Mutations in a nanobody designed against an Onchocercidae glycosyltransferase family protein

The target is a core-2/I-branching beta-1,6-N-acetylglucosaminyltransferase family protein from Onchocercidae.

Target sequence: MPQINKYVVTVNRSSDKHWDTSCKAIRQRGFYPEMPFSSAEKNFPIAFIRIVYKDFHLQELLFNLMYAPQNFYCYALDAKSTPLFHSQMRNLSKCFPNVLLTEREYEVDSAGHNMSRSFLECLRVVRRLLGWKYAILLQVSLFH

Starting nanobody binder, numbered sequentially along the chain: EVQLVESGGGLVQAGGSLRLSCVASGIIVSLYVLAWYRQPPGNERDWVATINGEFTYYADSVKGRFTVSRDNAKNTLYLQMNSLEPEDTATYYCWDPKSDIWGQGTLVTVSS

In silico complex, binder last:
């Protein structure tokens, strides 16, 4: 869609392919506590559902800012995402047990086509991990 | 290739205890989120418990009676089941959500 391309901020950074996404590098760049701030948080996991397609630095930053070890993070990658972005997100998932990726991917455009399909793929993953009792919360990020 | 093998099922009297094992290969148990499910005879699979690092989550029907743990040296996930009742009769499965691989199951029968 031509209109979609007008709103895409292209990050032309040589750092994208030089950005070390090994687990060691990810954990060194951020703060990822092994314990929740309180015992009460232990019993109240939150599941985050994110639909993403680019800019691993931003995804990593947002993940770190919202990270708590008791939580779950499901990412549905847009089918249009580059192989590099797929590889970077797979590395994040390998690094954190509570980060999951959907197997089915859809093209999601600025008009929101297939957004509900991508959300439902993650909801199925999260529901199967926590049952209906604990499943809450989404954040959707769509940048083309 | 991910493989999960459950064992430790059997016949036990109500009020008894049993420990199930899930031996994993192709993954490292301590680095994965894993879950226990059960399928009562003639019914769908029901969620039992999930382990995420040091965090464990339980279905209300088993909370306080069942405990998930692991032995990293044996790459094995455990389900300790106490105060068993006939409604706990089911085939028990472990599940890896990242690969969507299930074990073949182990049957637990609780008699009155």
């Amino acid at each position: 869609m031509p209109q979609i391309n007008k709103y895409v901020v292209t990050v032309n950074r040589s750092s994208d392919k030089h950005w070390d996404t090994s687990c060691k590098a990810i954990r060194q760049r951020g703060f990822y506590p092994e314990m929740p701030f309180s015992s009460a948080e232990k019993n109240f996991p939150i599941a985050f559902i994110r639909i993403v397609y680019k800019d691993f630095h931003l995804q990593e930053l947002l993940f770190n800012l919202m990270y708590a070890p008791q939580n779950f993070y499901c990412y549905a990658l847009d089918a249009k995402s580059t192989p590099l972005f797929h590889s970077q997100m797979r590395n994040l998932s390998k690094c954190f047990p509570n980060v999951l990726l959907t197997e089915r991917e859809y093209e999601v455009d600025s008009a929101g086509h297939n957004m509900s399909r991508s959300f439902l793929e993650c909801l199925r993953v999260v529901r199967r991990l926590l049952g209906w009792k604990y499943a809450i919360l989404l954040q959707v990020s769509l940048f083309h | 290739e991910v493989q999960l093998v459950e064992s430790g099922g059997g016949l036990v009297q109500a009020g008894g205890s049993l420990r199930l094992s899930c031996v994993a290969s192709g993954i490292i148990v301590s680095l994965y989120v894993l879950a226990w499910y059960r399928q009562p005879p003639g019914n769908e699979r029901d969620w039992v418990a999930t382990i995420n690092g040091e965090f464990t989550y339980y279905a209300d029907s088993v909370k306080g009676r069942f405990t998930v743990s692991r032995d990293n040296a044996k790459n094995t996930l455990y389900l300790q089941m106490n105060s068993l009742e006939p409604e706990d009769t089911a085939t028990y499965y472990c599940w890896d959500p990242k690969s969507d691989i299930w074990g073949q199951g182990t049957l637990v029968t609780v008699s009155s």

All structures and changes in binding described here are computed by a model, and none is measured.

Upon p.Val33Leu + p.Phe55Trp, the complex is predicted to form less readily than with the starting design. In the binder's CDR1, Val33 rests against target Phe72, Pro97 and Leu129; leucine keeps these and reaches target Leu100. In CDR2, tryptophan meets the same target residues as Phe55: Pro36, Lys42, Pro69 and Gln70. The contacts do not explain the decline, and the starting design is kept.

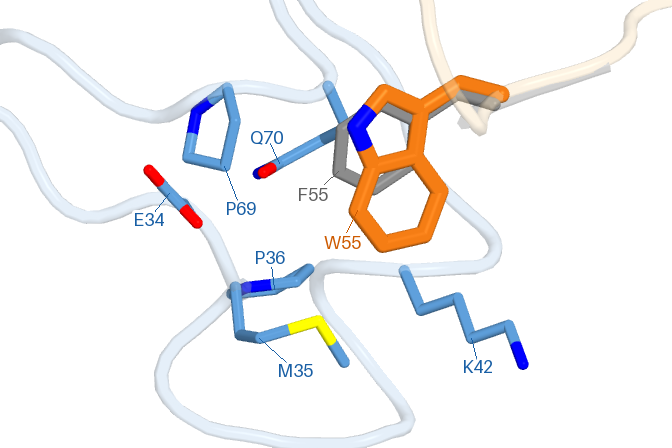
Close-up of p.Phe55Trp with target Pro36, Lys42, Pro69 and Gln70, showing the old side chain in gray, the new one in orange and target residues in blue. The close-ups each come from a single predicted structure, whose polar contacts are dashed; the description keeps to bonds found in a majority of the models.

Due to p.Phe55Asp + p.Trp95Pro, the predicted interaction is severely undermined, and no reliable complex emerges. Aspartate puts a charge where the binder's Phe55 lay against target prolines. In CDR3, proline removes the broad Trp95 ring that covered target Arg128 and Leu129, and may also distort the binder's backbone. Either change could be responsible.

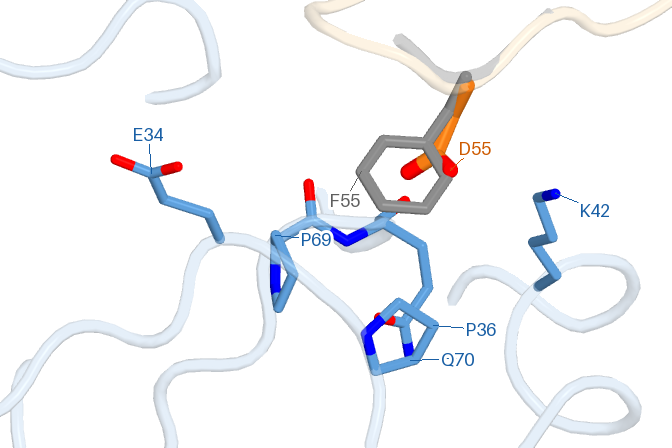
Close-up of p.Phe55Asp, laid onto the earlier design's pose, with target Pro36, Lys42, Pro69 and Gln70.

After p.Val33Gly + p.Tyr58Leu, the binder is expected to hold the target far more loosely than the best design so far, and its placement is uncertain. The binder's Tyr58 only grazed target Tyr134, whereas Val33 sat among target Phe72, Pro97 and Leu129. Glycine would leave that greasy patch unfilled, the likelier of the two causes.

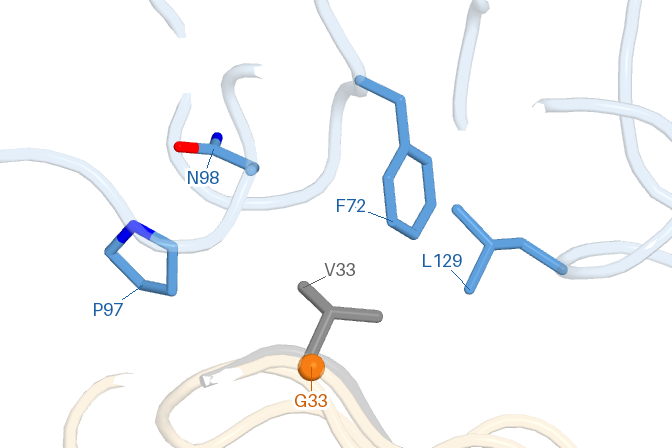
Close-up of p.Val33Gly with target Phe72, Pro97 and Leu129.

In the presence of p.Tyr32Asn + p.Val33Tyr, modelled binding appears greatly diminished, with no dependable binding geometry. The binder's Tyr32 made only marginal contact with target Pro97, though it may help shape CDR1. At position 33, a long ring with a hydroxyl may fit poorly where compact valine met target Phe72 and Leu129.

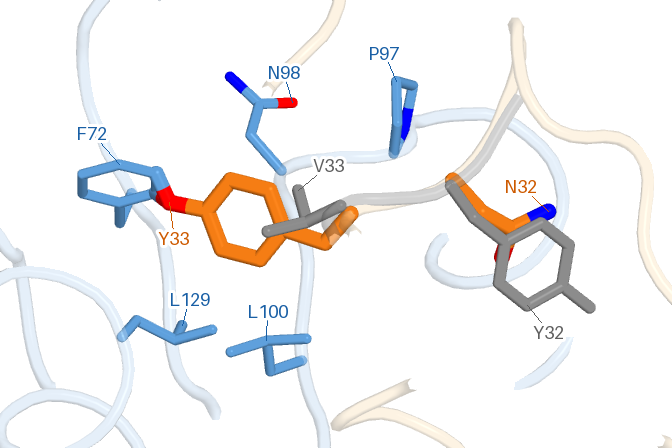
Close-up of p.Tyr32Asn + p.Val33Tyr with target Phe72, Pro97, Leu100 and Leu129.

Should p.Phe55Gly + p.Asp100Glu be adopted, the target is predicted to be held much more weakly, and the model cannot settle on a complex. Glycine strips away the binder ring beside target Pro36 and Pro69. Glutamate keeps the charge with which Asp100, in CDR3, formed a salt bridge to target Arg128, but its extra length could misplace it. The two effects cannot be separated.

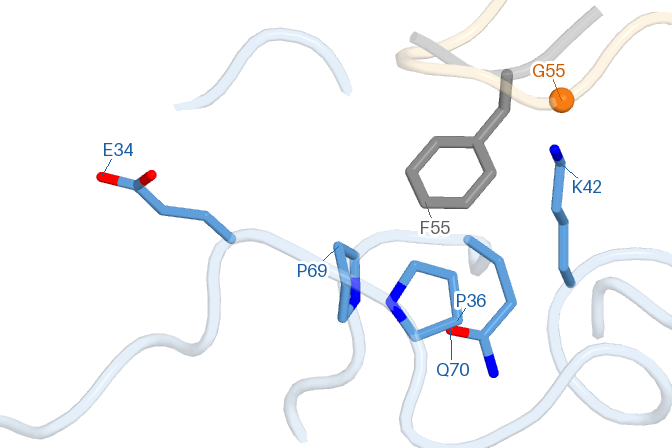
Close-up of p.Phe55Gly with target Pro36, Lys42, Pro69 and Gln70.

Upon p.Asn52Ile + p.Pro97Phe, the modelled complex forms about as readily as before. Isoleucine in CDR2 stays against target Phe72 but cannot donate Asn52's hydrogen bond to the backbone of target Pro69. Phenylalanine in CDR3 extends the binder's reach from target Leu129 to Phe72, Asn98, Leu100 and Val125, while framework Trp47 loses its hold on target Leu129. Gains and losses seem to cancel, and the starting design stays.

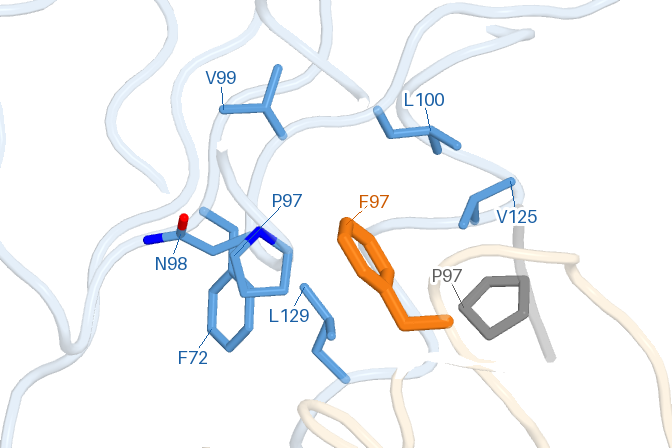
Close-up of p.Pro97Phe with target Phe72, Asn98, Leu100, Val125 and Leu129.

Due to p.Thr50Asp + p.Tyr58Asn, the computed interaction is badly undermined and has no trustworthy structure. Thr50, in the binder's CDR2, touched target Leu129 and hydrogen-bonded to its backbone. Aspartate would bring a charge against this leucine and is normally unable to donate a hydrogen bond. That probably matters more than replacing the peripheral Tyr58, although neither mutation is tested alone.

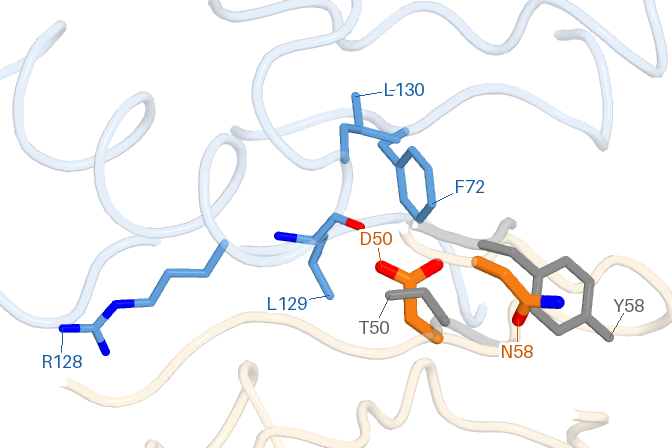
Close-up of p.Thr50Asp + p.Tyr58Asn with target Phe72, Arg128, Leu129 and Leu130.

After p.Phe55Asn + p.Lys98Asp, the binder is predicted to grip far more loosely than the best design so far, without a credible docked position. Lys98, in the binder's CDR3, lay along target Pro97 and Leu100 and hydrogen-bonded to the backbone of target Ser93 and Phe96. Short, negative aspartate is ill suited to either role. Asparagine also offers less surface than Phe55, so the pair alone does not assign the loss.

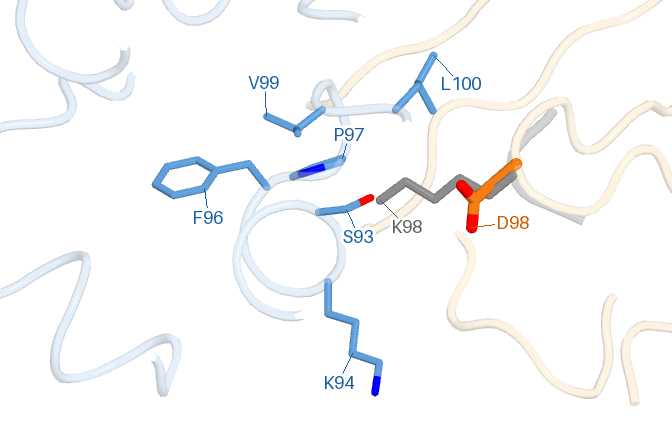
Close-up of p.Lys98Asp, laid onto the earlier design's pose, with target Ser93, Phe96, Pro97 and Leu100.

In the presence of p.Thr50Arg + p.Tyr58Arg, predicted binding appears sharply diminished, and the arrangement of the chains is unresolved. A long, charged arginine may be hard to accommodate where the binder's Thr50 met target Leu129. Designs with either charge at position 50 have now fared poorly, suggesting a preference for a small neutral residue, but both also replace Tyr58.

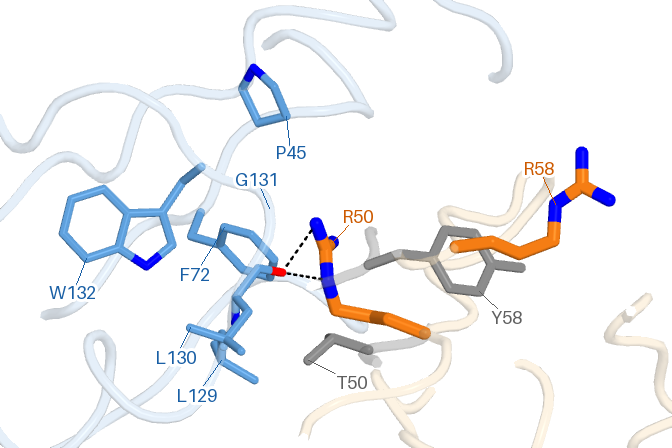
Close-up of p.Thr50Arg + p.Tyr58Arg with target Phe72, Leu129, Leu130 and Gly131.

Should p.Leu31Ser + p.Tyr57Thr be adopted, the target is expected to be held about equally tightly. Binder position 31, in CDR1, only skims target Pro97 with either side chain. In CDR2, threonine gives up Tyr57's contacts with target Pro45, Phe72 and Leu130 and its hydrogen bond to the Gln70 backbone. It touches target Tyr134 instead, and the binder's Thr50 gains target Phe72, which may compensate. The starting design is retained.

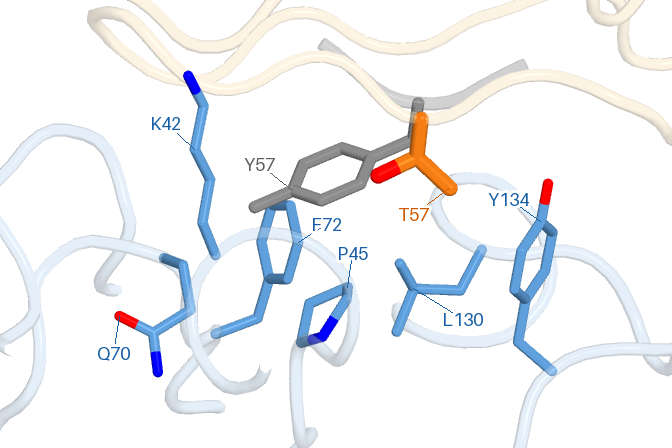
Close-up of p.Tyr57Thr with target Pro45, Gln70, Phe72, Leu130 and Tyr134.

Upon p.Tyr32Phe + p.Asn52Arg, the complex is predicted to form much less readily, and its geometry is in doubt. The first mutation merely removes a hydroxyl at the edge of the interface. The second puts a bulky cation where the binder's Asn52 met target Pro69 and Phe72. Since the isoleucine design tolerated losing the hydrogen bond here, size or charge is the more plausible problem.

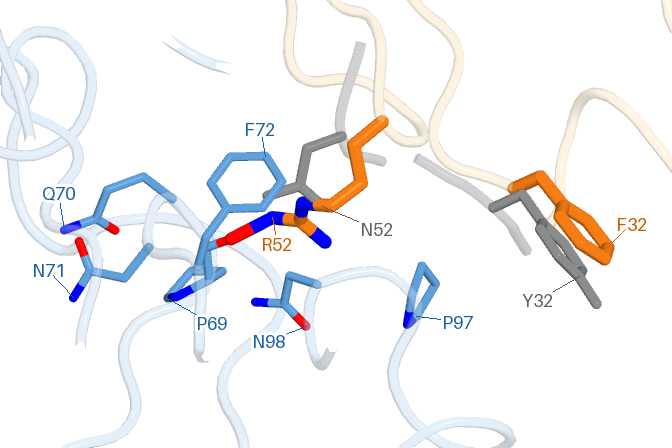
Close-up of p.Tyr32Phe + p.Asn52Arg with target Pro69, Gln70, Phe72 and Pro97.

Due to p.Ala35Val + p.Tyr57Trp, the predicted interaction is strongly reinforced. Binder Ala35, in CDR1, had no stable target contact, and valine just brushes target Arg128 and Leu129. Trp57 keeps tyrosine's contacts with target Pro45, Phe72 and Leu130, lies against Gln70, and hydrogen-bonds to the backbone of Lys42 rather than Gln70. The backbone of binder Thr56 also bonds to target Lys42, while binder Asn52 loses its bond to target Pro69, and binder Trp47 and Thr50 no longer press against target Leu129. The indole's broad face and NH donor plausibly suit this site, though Val35 may contribute. Both mutations are carried forward in the new best design so far.

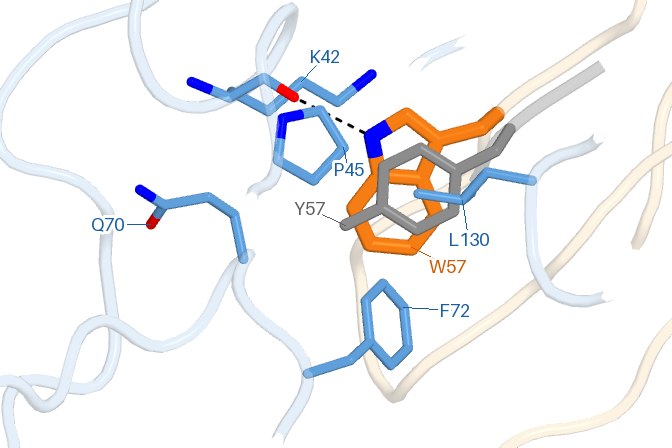
Close-up of p.Tyr57Trp with target Lys42, Pro45, Gln70, Phe72 and Leu130.

After p.Val33Gln + p.Asp100Glu, the modelled binder holds on far more loosely than the best design so far and finds no convincing position. Glutamine brings a polar amide to where binder Val33 met target Phe72 and Pro97. Glutamate may disturb Asp100's salt bridges, which now involve target Arg124 as well as Arg128. Both designs containing Glu100 fare badly, but each carries another suspect mutation.

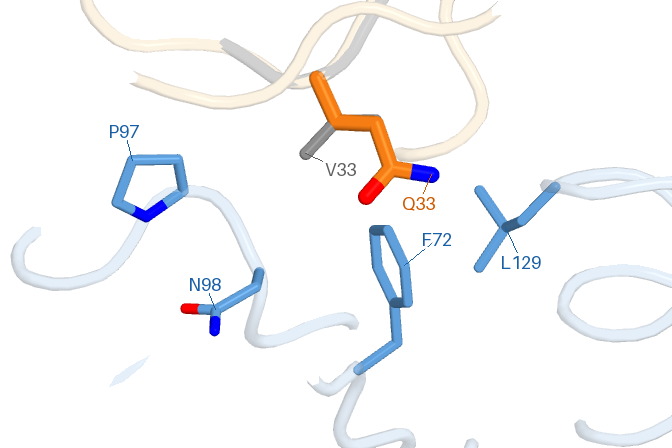
Close-up of p.Val33Gln, laid onto the earlier design's pose, with target Phe72, Pro97 and Leu129.

In the presence of p.Asn52Gln + p.Pro97Val, computed binding appears diminished. Glutamine reaches target Phe72 and Asn98 from a binder position that had become marginal, and valine keeps proline's contacts with target Leu100 and Leu129. Elsewhere, binder Phe55 gains target Gln70, but Thr56 loses its hydrogen bond to target Lys42 and Trp95 leaves target Leu129. These indirect losses may outweigh the added contacts, and neither mutation is kept.

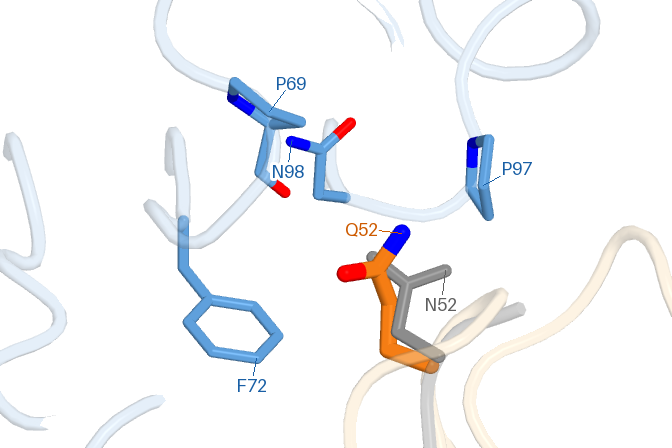
Close-up of p.Asn52Gln with target Pro69, Phe72, Pro97 and Asn98.

Should p.Phe55Asn + p.Asp100Arg be adopted, the target is predicted to be held more tightly. Asn55 keeps target Pro36 but releases Lys42 and Pro69, and the neighbouring binder Glu54 now meets target Met35. Arg100 gives up the salt bridges to target Arg124 and Arg128, instead hydrogen-bonding to the backbone of target Leu101 and lying against Val125 and Glu103, whose negative charge may suit it. Neither mutation is isolated, but Asn55 is tolerated here, which casts suspicion on p.Lys98Asp in their earlier pairing. Both are carried forward in the new best design so far.

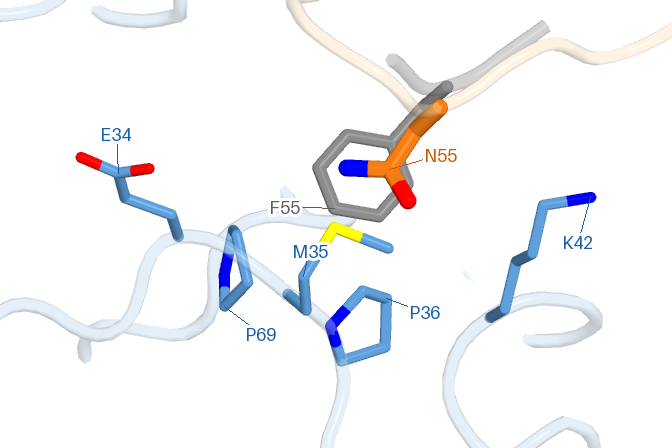
Close-up of p.Phe55Asn with target Met35, Pro36, Lys42 and Pro69.

Upon p.Pro97Met + p.Lys98Gln, the complex is expected to form far less readily and cannot be modelled with confidence. Methionine replaces the rigid binder proline beside target Leu100 and Leu129. Glutamine, shorter than lysine and uncharged, may miss the backbone of target Ser93 and Phe96. Other hydrophobic residues at binder position 97 left a defined complex, so losing Lys98 is the likelier cause.

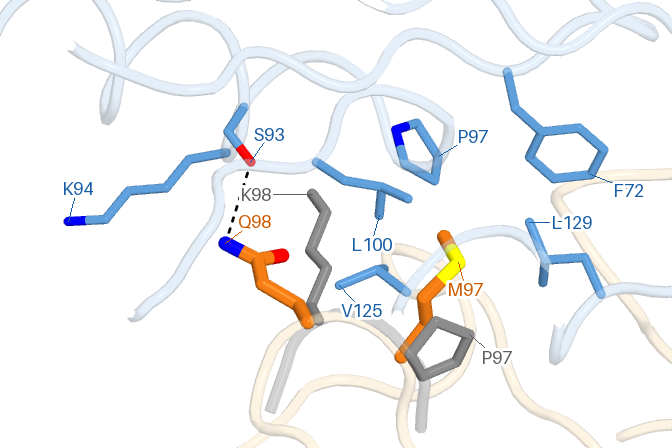
Close-up of p.Pro97Met + p.Lys98Gln with target Ser93, Pro97, Leu100 and Leu129.

Due to p.Val33Ile + p.Arg100Lys, the modelled interaction is greatly undermined. Isoleucine keeps valine's contacts with target Phe72 and Pro97 and adds Asn98. Lysine loses the hydrogen bond to target Leu101 and comes only fleetingly near Glu103 and Val125. Positive charge alone therefore seems insufficient at binder position 100, where arginine's reach and flat guanidinium may matter, although Ile33 could share the blame.

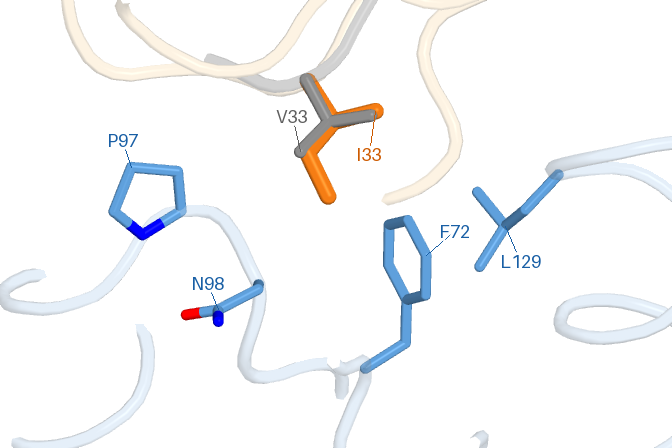
Close-up of p.Val33Ile with target Phe72, Pro97, Asn98 and Leu129.

After p.Val33Phe + p.Asn55Phe, the binder is predicted to hold on much more loosely than the best design so far. Phe33 adds target Leu100 and Leu129 to valine's partners, and the restored Phe55 extends from target Pro36 to Lys42, Pro69 and Gln70. The wider contacts do not account for the result. Crowding at binder position 33 is possible, as every design with a larger residue there fares worse.

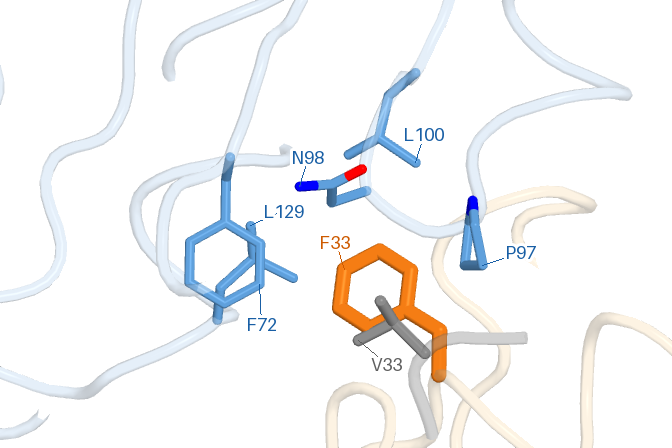
Close-up of p.Val33Phe with target Phe72, Pro97, Leu100 and Leu129.

The best design overall carries p.Ala35Val + p.Phe55Asn + p.Tyr57Trp + p.Asp100Arg. Its interface is modelled with confidence, and it is predicted to bind far better than the starting design.

Final binder sequence: EVQLVESGGGLVQAGGSLRLSCVASGIIVSLYVLVWYRQPPGNERDWVATINGENTWYADSVKGRFTVSRDNAKNTLYLQMNSLEPEDTATYYCWDPKSRIWGQGTLVTVSS

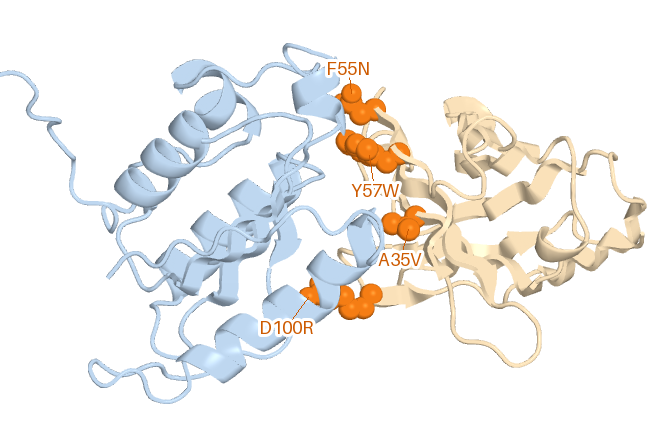
The whole final complex, with the target in pale blue, the binder in pale orange and side chains that differ from the start as orange spheres.

The predictions favor a binder that covers the target's hydrophobic Phe72, Pro97, Leu100, Leu129 and Leu130 while hydrogen-bonding to exposed backbone nearby. On the binder, this means compact valine at 33, small neutral threonine at 50, and tryptophan at 57, which spans target Phe72 and Leu130 and bonds to Lys42; Val35 accompanies that tryptophan. In CDR3, they favor Trp95 over target Val125 and Arg128, proline or possibly phenylalanine at 97, lysine at 98 for the backbone of target Ser93 and Phe96, and arginine at 100 for target Leu101 and Glu103. Alongside Arg100, position 55 needs no aromatic ring. The unaltered framework also contributes, with Tyr37 bonding to target Arg128, Trp47 to Leu129, and Asp60 forming a salt bridge with Lys133.

The predictions disfavor replacing binder Val33 or Lys98, a charge at 50, arginine at 52, proline at 95, and glutamate or lysine at 100. Because every design pairs mutations, these preferences remain inferences, and added contacts alone are no assurance of tighter predicted binding.